Biochemist: The target is a GIY-YIG domain-containing protein from Oomycota, possibly a single domain of it. Its sequence is MIGSIYKIVCSQSEICYIGSTFNLLKHRMIGHRSQFKRWDEGKTTSEFAIYPYFRKYGPYEFKIMLIKQYDVADRHQLHAYETLWINKFKKTCVNKVPPFAPLKQRMQKETVKRYWKANREEINEKNKQYNELHRDRLVEKVICECGGHYQYRGRSYHFKSQKHIRWMEAQHER

The starting minibinder is SEEEEKAKKAYAKAFKAIVEMGYDPEAVQRAVKKVKDIFPLTSSLEIIVPLILEELKENKDFSAESQ

Backbone model:
């Protein structure tokens, strides 16, 4: 479907606003002016970055212009092109751009997650080899002072056992 | 794979769109390679375009008005 990237410009200032739409630009501008009026009257808290400037200079001092059209699969693709044009005009555009760092951090986390998933068998094999090389230590039978015994790898379970706890309690004097 | 083909198409679209704006094609190709090395299976233009632009800033060989 065809999406349009547009620029809203002001006769009284060098500022601009970059946006995108699947609708006719004329209809989009009518929508902006209508939503601005609702925002200006306090009927909604929804605002676009250009609305304070509509209030300052007058909404009819602004005109909408086509920049470029793109054949896109969905709104997310159109938004990618919008971001490109916001970056090109960032010196004069009033658009509020989401912080890039959180997006990059999220993508890096997904890449790490995919790495672990893709390499799970190799990681598990290395862990298996470690356990085999250290088997004697891990399975070493330890005789506890309580009279019980446990494998080294199971020592935490043994220290929580009723036999060991009762022995500990018996070591305390009256 | 189907995911690989979607990613290739997305990176090709990003490359074309950025070059059409006046960026140096060789700089854009280097930036695309760096981003693709990190995110080889991502097919979201919304994600990869900002990442490519960030790599282009670090290059400082931009022929366009990008920063």
């Amino acid at each position: 479907m065809i999406g349009s990237i547009y620029k809203i410009v002001c006769s009284q200032s060098e500022i601009c606003y970059i946006g995108s739409t699947f609708n006719l630009l004329k209809h989009r501008m009518i929508g902006h002016r209508s939503q601005f009026k609702r925002w200006d009257e306090g009927k909604t808290t929804s605002e676009f970055a250009i609305y304070p400037y509509f209030r300052k200079y007058g909404p009819y001092e602004f005109k909408i212009m086509l920049i470029k059209q793109y054949d896109v699969a969905d709104r997310h693709q159109l938004h990618a092109y919008e971001t490109l044009w916001i970056n090109k005009f960032k010196k004069t555009c009033v658009n509020k751009v989401p912080p890039f760092a959180p997006l990059k951090q999220r993508m890096q986390k997904e890449t790490v997650k995919r790495y672990w998933k893709a390499n799970r068998e190799e990681i598990n094999e290395k862990n298996k080899q470690y356990n085999e090389l250290h088997r004697d230590r891990l399975v070493e039978k330890v005789i506890c002072e309580c009279g019980g015994h446990y494998q080294y790898r199971g020592r935490s379970y043994h220290f929580k056992s009723q036999k060991h706890i009762r022995w500990m309690e018996a070591q305390h004097e009256r | 794979s189907e995911e690989e083909e979607k990613a290739k198409k997305a990176y090709a679209k990003a490359f074309k769109a950025i070059v059409e704006m006046g960026y140096d094609p060789e700089a854009v190709q280097r930036a695309v390679k760096k981003v693709k090395d990190i995110f080889p299976l991502t097919s979201s233009l919304e994600i990869i375009v900002p990442l490519i632009l960030e790599e282009l800033k670090e290059n400082k060989d931009f022929s366009a008005e990008s920063q």

Where does it sit?

Structural biologist: On a mostly helical surface including target Ala80, Tyr81, Leu84 and Phe100. The binder has 67 residues, so higher numbers always mean the target. All structures and binding changes here are computed predictions, not observations.

Biochemist: The first step puts tyrosine in place of both Phe39 and Ile47, and asparagine in place of Pro50. What happens?

Structural biologist: Phe39 touches target Met107 and Gln108, Ile47 touches Met107, and Pro50 grazes Phe100. The predicted effect is positive, making this the parent sequence. The binder shifts, Tyr47 and Asn50 meet Phe100, and Tyr39 has no steady partner. Covering that aromatic ring may help, but no single mutation can be credited.

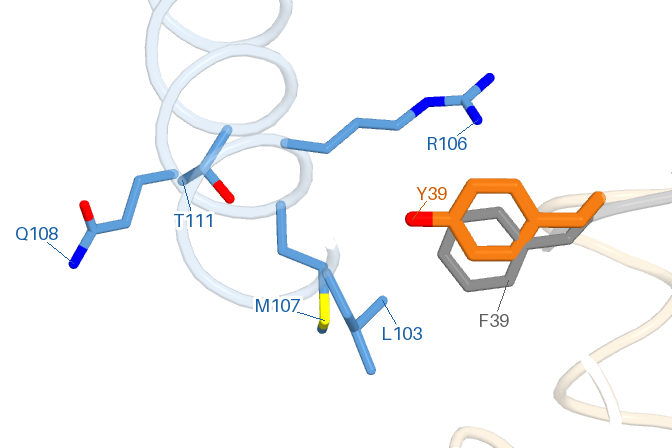
Tyrosine (orange) in place of Phe39 (gray), near target Met107 and Gln108 (blue). Here and below, any dashes link polar atoms that lie close in one sampled model; the discussion ignores those that don't recur across predictions.

Biochemist: What about methionine in place of Leu51, which rests on target Phe100?

Structural biologist: It ranks about the same, so leucine stays. Methionine keeps that contact in a shifted pose, suggesting either hydrophobic chain serves.

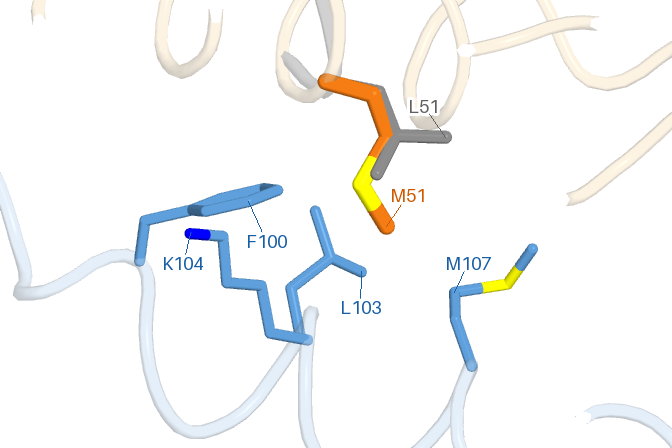
Methionine in place of Leu51, by target Phe100, with the old binder overlaid on the new pose.

Biochemist: And alanine in place of Met21?

Structural biologist: Met21 lies against target Leu84, Trp85 and Lys88. Predicted binding is stronger, and alanine joins the parent sequence. It retains Leu84, Trp85 and a backbone hydrogen bond to Lys88. The smaller side chain perhaps lets the binder settle more comfortably.

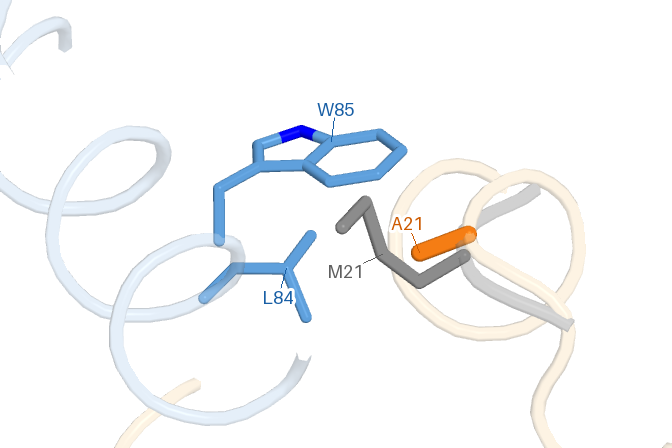
Alanine in place of Met21, by target Leu84 and Trp85, with the old binder overlaid on the new pose.

Biochemist: Phenylalanine in place of Leu53, which contacts target Leu84 and Asn87?

Structural biologist: The calculation is essentially indifferent, so leucine remains. The ring reaches the same partners, apparently adding little.

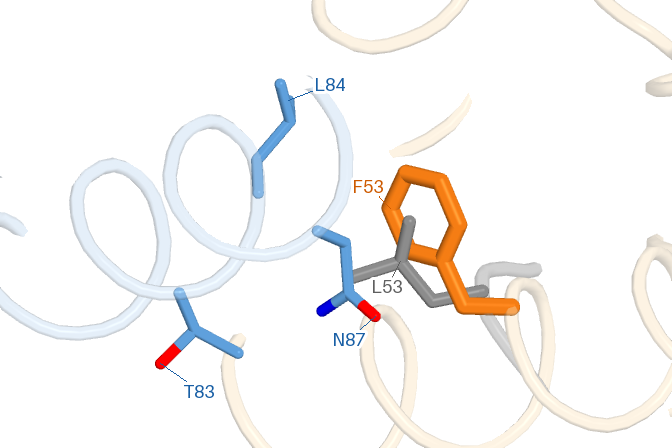
Phenylalanine in place of Leu53, by target Leu84 and Asn87.

Biochemist: How about asparagine in place of Ala17 and tyrosine in place of Ala21?

Structural biologist: Ala17 touches target Tyr81, while Ala21 touches Leu84 and Trp85. The pair is strongly disfavored by the calculation, and no reliable pose emerges. Larger side chains may crowd this face of the binder's first helix.

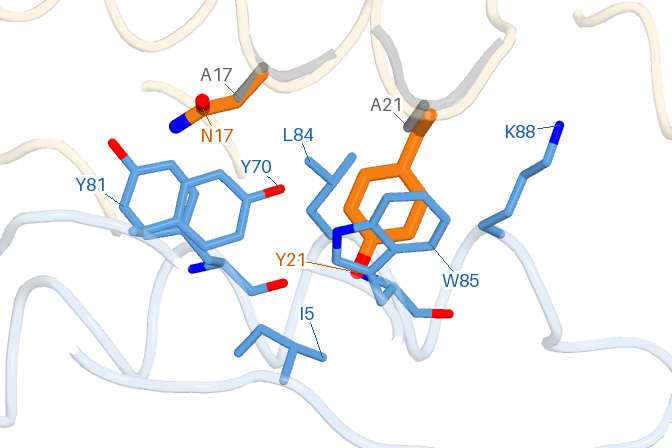
Asparagine in place of Ala17 and tyrosine in place of Ala21, overlaid on the earlier pose near target Tyr81 and Trp85.

Biochemist: Glutamate in place of Leu45, with histidine in place of Tyr47?

Structural biologist: Leu45 covers target Gln77, Ala80 and Tyr81, and Tyr47 meets Phe100 and Pro102. This underperforms badly in silico. The placement becomes uncertain, so I can only suspect that these largely nonpolar patches resist more polar partners.

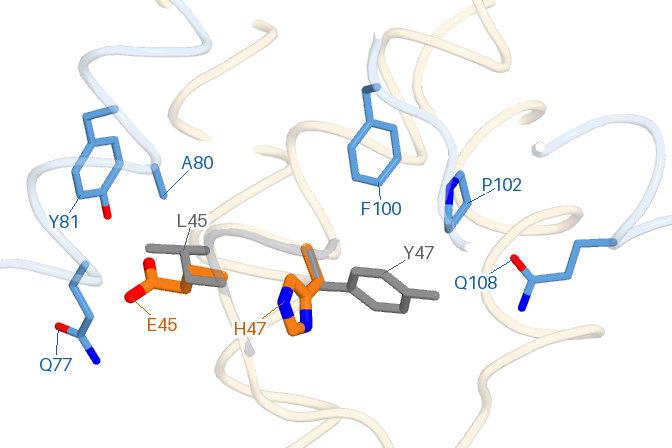
Glutamate in place of Leu45 and histidine in place of Tyr47, overlaid on the earlier pose near target Tyr81 and Phe100.

Biochemist: What does leucine do in place of both Val49 and Asn50?

Structural biologist: Those touch target Leu84 and Phe100, respectively. Predicted binding is much stronger, giving a new parent sequence. The binder repositions, with Leu49 on Ala80 and Tyr81, and Leu50 on Ala80, Thr83 and Leu103. Together they probably bury more hydrophobic surface.

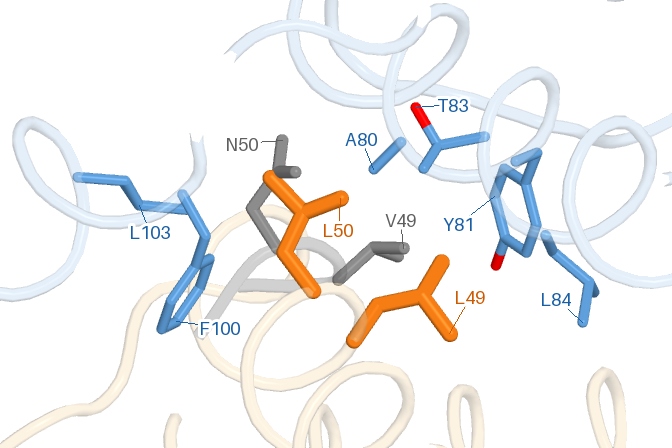
Leucine in place of Val49 and Asn50, by target Ala80, Tyr81, Thr83 and Leu103.

Biochemist: Aspartate in place of Ser44, a loop residue without a steady target contact?

Structural biologist: It ranks worse. Aspartate hydrogen-bonds to target His76, but the binder moves, separating Tyr23 from Leu84 and Leu45 from Gln77. The lost packing may outweigh the bond.

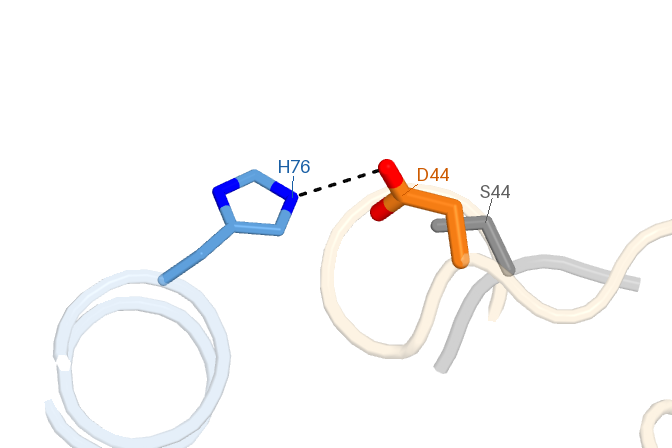
Aspartate in place of Ser44, by target His76.

Biochemist: Histidine in place of Ile18, glutamine in place of Leu50 and methionine in place of Leu53?

Structural biologist: Ile18 touches target Leu84, Leu53 touches Thr83 and Leu84, and Leu50 sits among Ala80, Thr83 and Leu103. The predicted effect is sharply negative. His18 and Met53 still reach Leu84, but Gln50 trades leucine's partners for Phe100. Leaving that patch is one plausible cause.

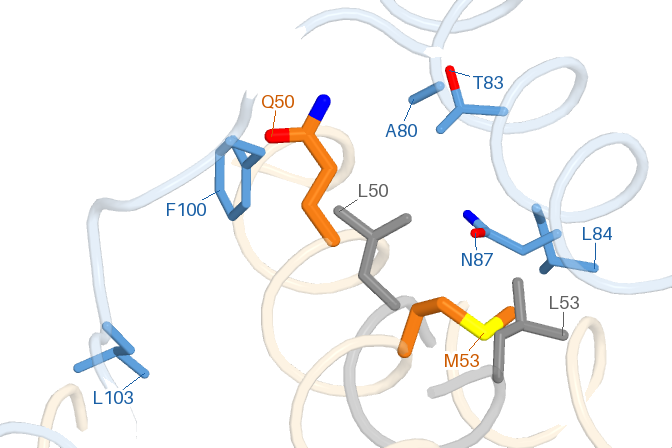
Glutamine in place of Leu50 and methionine in place of Leu53, near target Leu84 and Phe100.

Biochemist: Leucine in place of Thr42, plus phenylalanine in place of Leu53?

Structural biologist: Thr42 has no lasting target partner, whereas Leu53 lies on Thr83 and Leu84. The variant ranks far worse. Leu42 only brushes Thr111, and Phe53 moves to Asn87. Either mutation could be responsible.

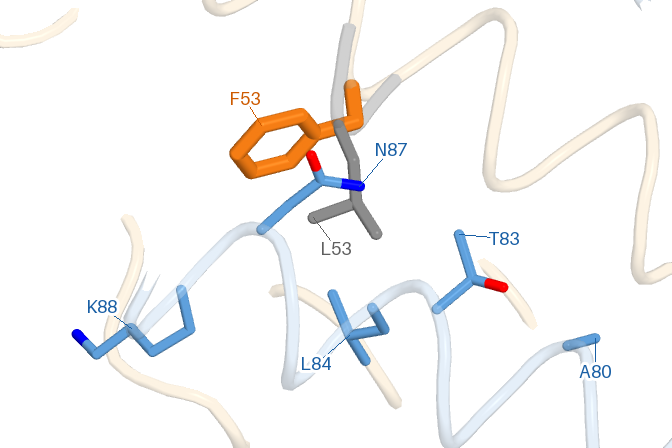
Phenylalanine in place of Leu53, near target Thr83, Leu84 and Asn87.

Biochemist: Glutamine in place of both Ile38 and Glu55, with aspartate in place of Ser44?

Structural biologist: None of the originals steadily touches the target. The calculation disfavors the combination. The glutamines stay unengaged, and Asp44 again bonds to His76, while Ile18 and Tyr23 leave Leu84, possibly repeating the earlier poor trade.

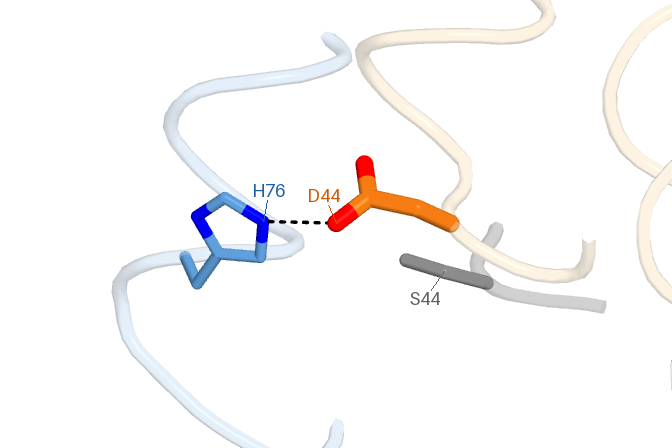
Aspartate in place of Ser44, beside target His76.

Biochemist: Valine in place of Ala10 and leucine in place of Tyr39?

Structural biologist: Ala10 lacks a steady partner, and Tyr39 now rests on target Lys104. Predicted binding is weaker. Val10 finds no partner either, and Leu39 merely skims Thr111. A ring may suit lysine's long carbon chain better, though this step doesn't isolate that.

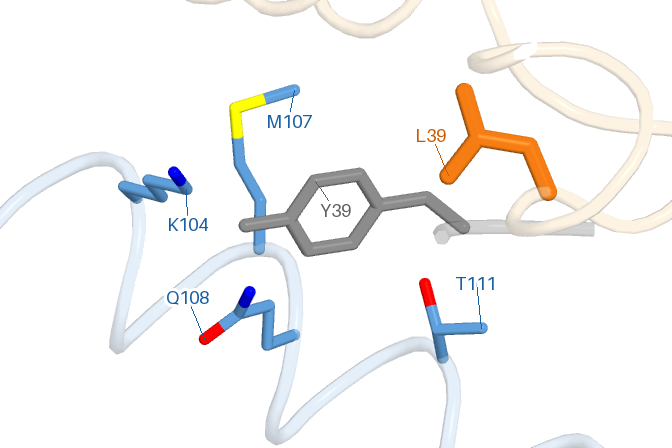
Leucine in place of Tyr39, near target Lys104 and Thr111.

Biochemist: Glutamate in place of Ala17, against target Tyr81?

Structural biologist: In silico, it underperforms by a wide margin. Glutamate forms a salt bridge with target Lys68 and touches Tyr70 and Tyr81, but the pose changes. Fitting a larger, charged group beside those rings probably costs more than the bridge repays.

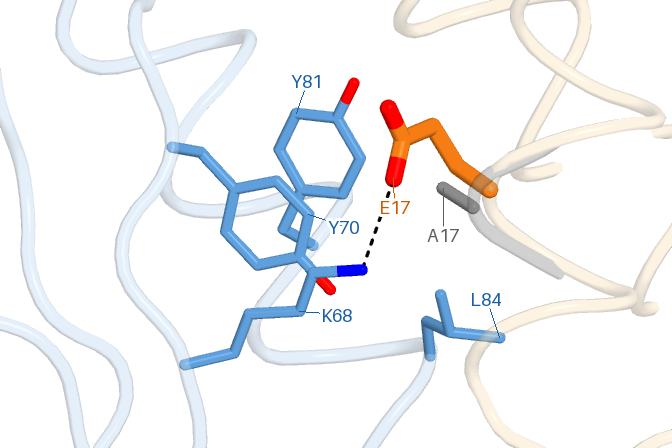
Glutamate in place of Ala17, by target Lys68, Tyr70 and Tyr81.

Biochemist: What about just leucine in place of Thr42, which has no steady target contact?

Structural biologist: Predicted binding is much weaker. Leucine gains no firm contact, while Leu45 loses target Gln77 and Leu50 loses Ala80. Threonine may shape the binder's loop, but the contacts don't establish why.

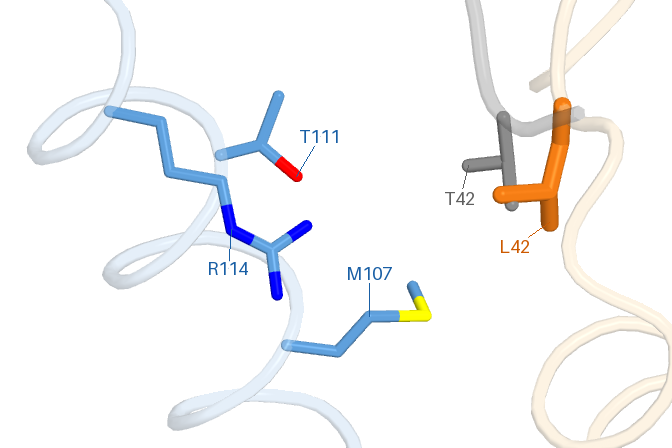
Leucine in place of Thr42, near target Met107 and Thr111.

Biochemist: Valine in place of Glu3, glycine in place of Ala17 and aspartate in place of Glu46?

Structural biologist: Glu3 has no steady partner, Ala17 meets target Tyr81, and Glu46 touches His76 and Gln77 near the like-charged Asp74. The predicted effect is negative. Val3 stays unengaged, Asp46 keeps His76 and Gln77, and Gly17 hardly reaches Tyr81. Losing alanine's methyl group could weaken both packing and helix.

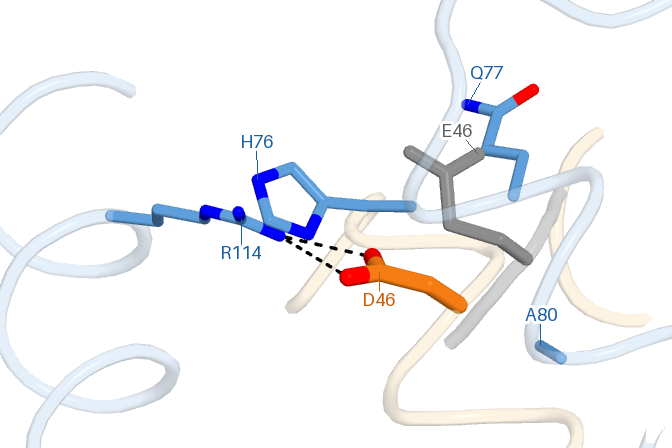
Aspartate in place of Glu46, by target His76 and Gln77.

Biochemist: Leucine in place of Thr42 together with aspartate in place of Ser44?

Structural biologist: Neither original holds the target steadily. The pair ranks worse, though less severely than Leu42 alone. Leu42 reaches Thr111 and Asp44 bonds to His76, yet Tyr23 and Leu45 again lose packing, which may explain the deficit.

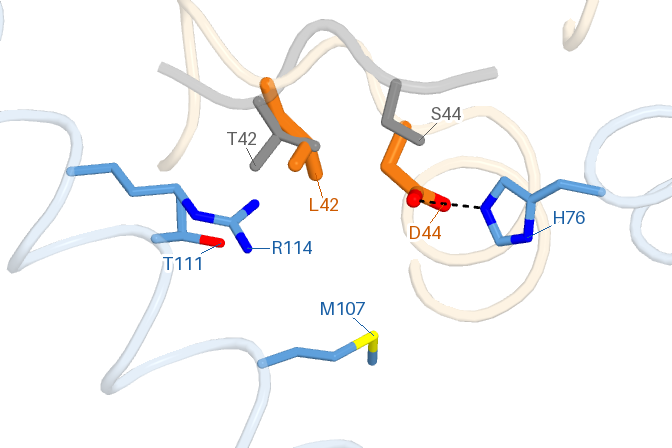
Leucine in place of Thr42 and aspartate in place of Ser44, by target Thr111 and His76.

Biochemist: Asparagine in place of Leu50, which touches target Ala80, Thr83 and Leu103?

Structural biologist: The calculation heavily disfavors it. The binder shifts, and asparagine only grazes Thr83. This lone mutation supports the idea that the patch needs a sizable hydrophobic side chain.

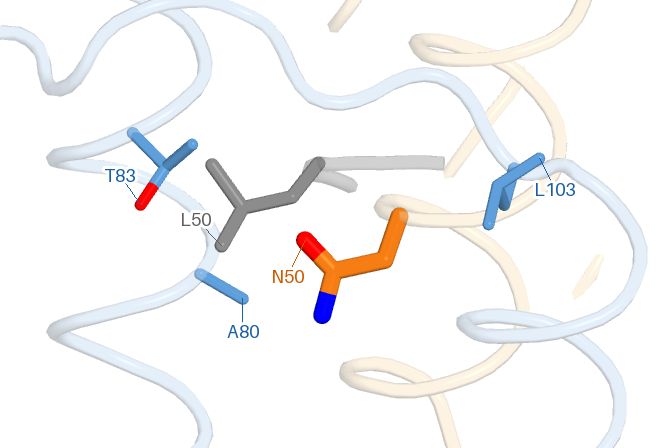
Asparagine in place of Leu50, near target Ala80, Thr83 and Leu103.

Biochemist: Glutamine in place of Lys13, and alanine in place of both Leu50 and Glu54?

Structural biologist: Lys13 skims target Tyr81, Leu50 fills that same patch, and Glu54 touches Phe100. This ranks far worse. In the altered pose Gln13 has no steady partner and the alanines scarcely reach the target. Lost bulk at 50 is a likely contributor.

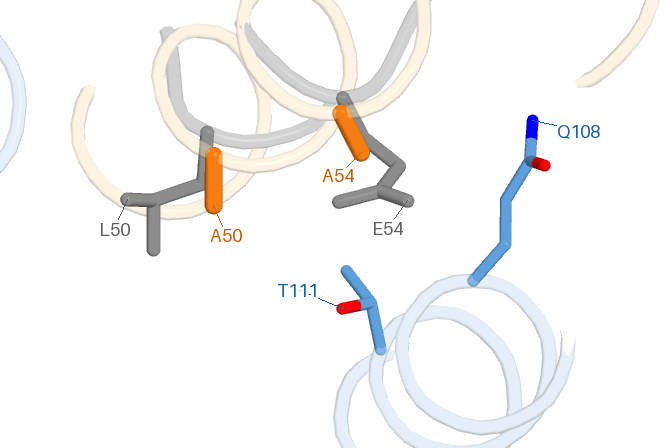
Alanine in place of Leu50 and Glu54, near target Gln108 and Thr111, with the old binder overlaid on the new pose.

Biochemist: Which design comes out best?

Structural biologist: The parent sequence carrying Ala21, Tyr39, Tyr47, Leu49 and Leu50. It ranks far better than the start, with a confidently predicted interface: SEEEEKAKKAYAKAFKAIVEAGYDPEAVQRAVKKVKDIYPLTSSLEYILLLILEELKENKDFSAESQ

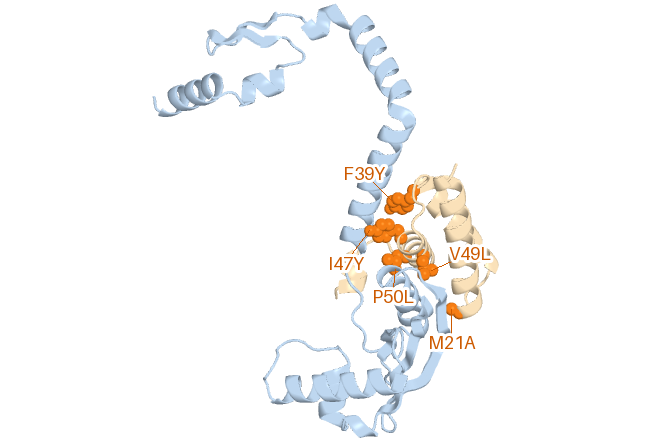
The final complex, with the target pale blue, the binder pale orange and changed side chains as orange spheres.

Biochemist: So what does this target want?

Structural biologist: The predictions favor hydrophobic side chains along the binder's third helix. Leu45, Leu49 and Leu53 cover the target helix from Gln77 to Leu84, and Leu50, the best supported individually, bridges Ala80, Thr83 and Leu103. Leucine or methionine suits position 51 against Phe100. Tyr39 and Tyr47 reach Lys104 and Met107, though neither is assessed alone.

On the binder's first helix, they favor small alanines at 17 and 21, with Ile18 on target Leu84 and Glu20 paired with Lys68. Keep Thr42 and Ser44 in the loop. Avoid polar or tiny residues at 50, bulk or charge at 17, and new hydrogen bonds that come at the expense of packing.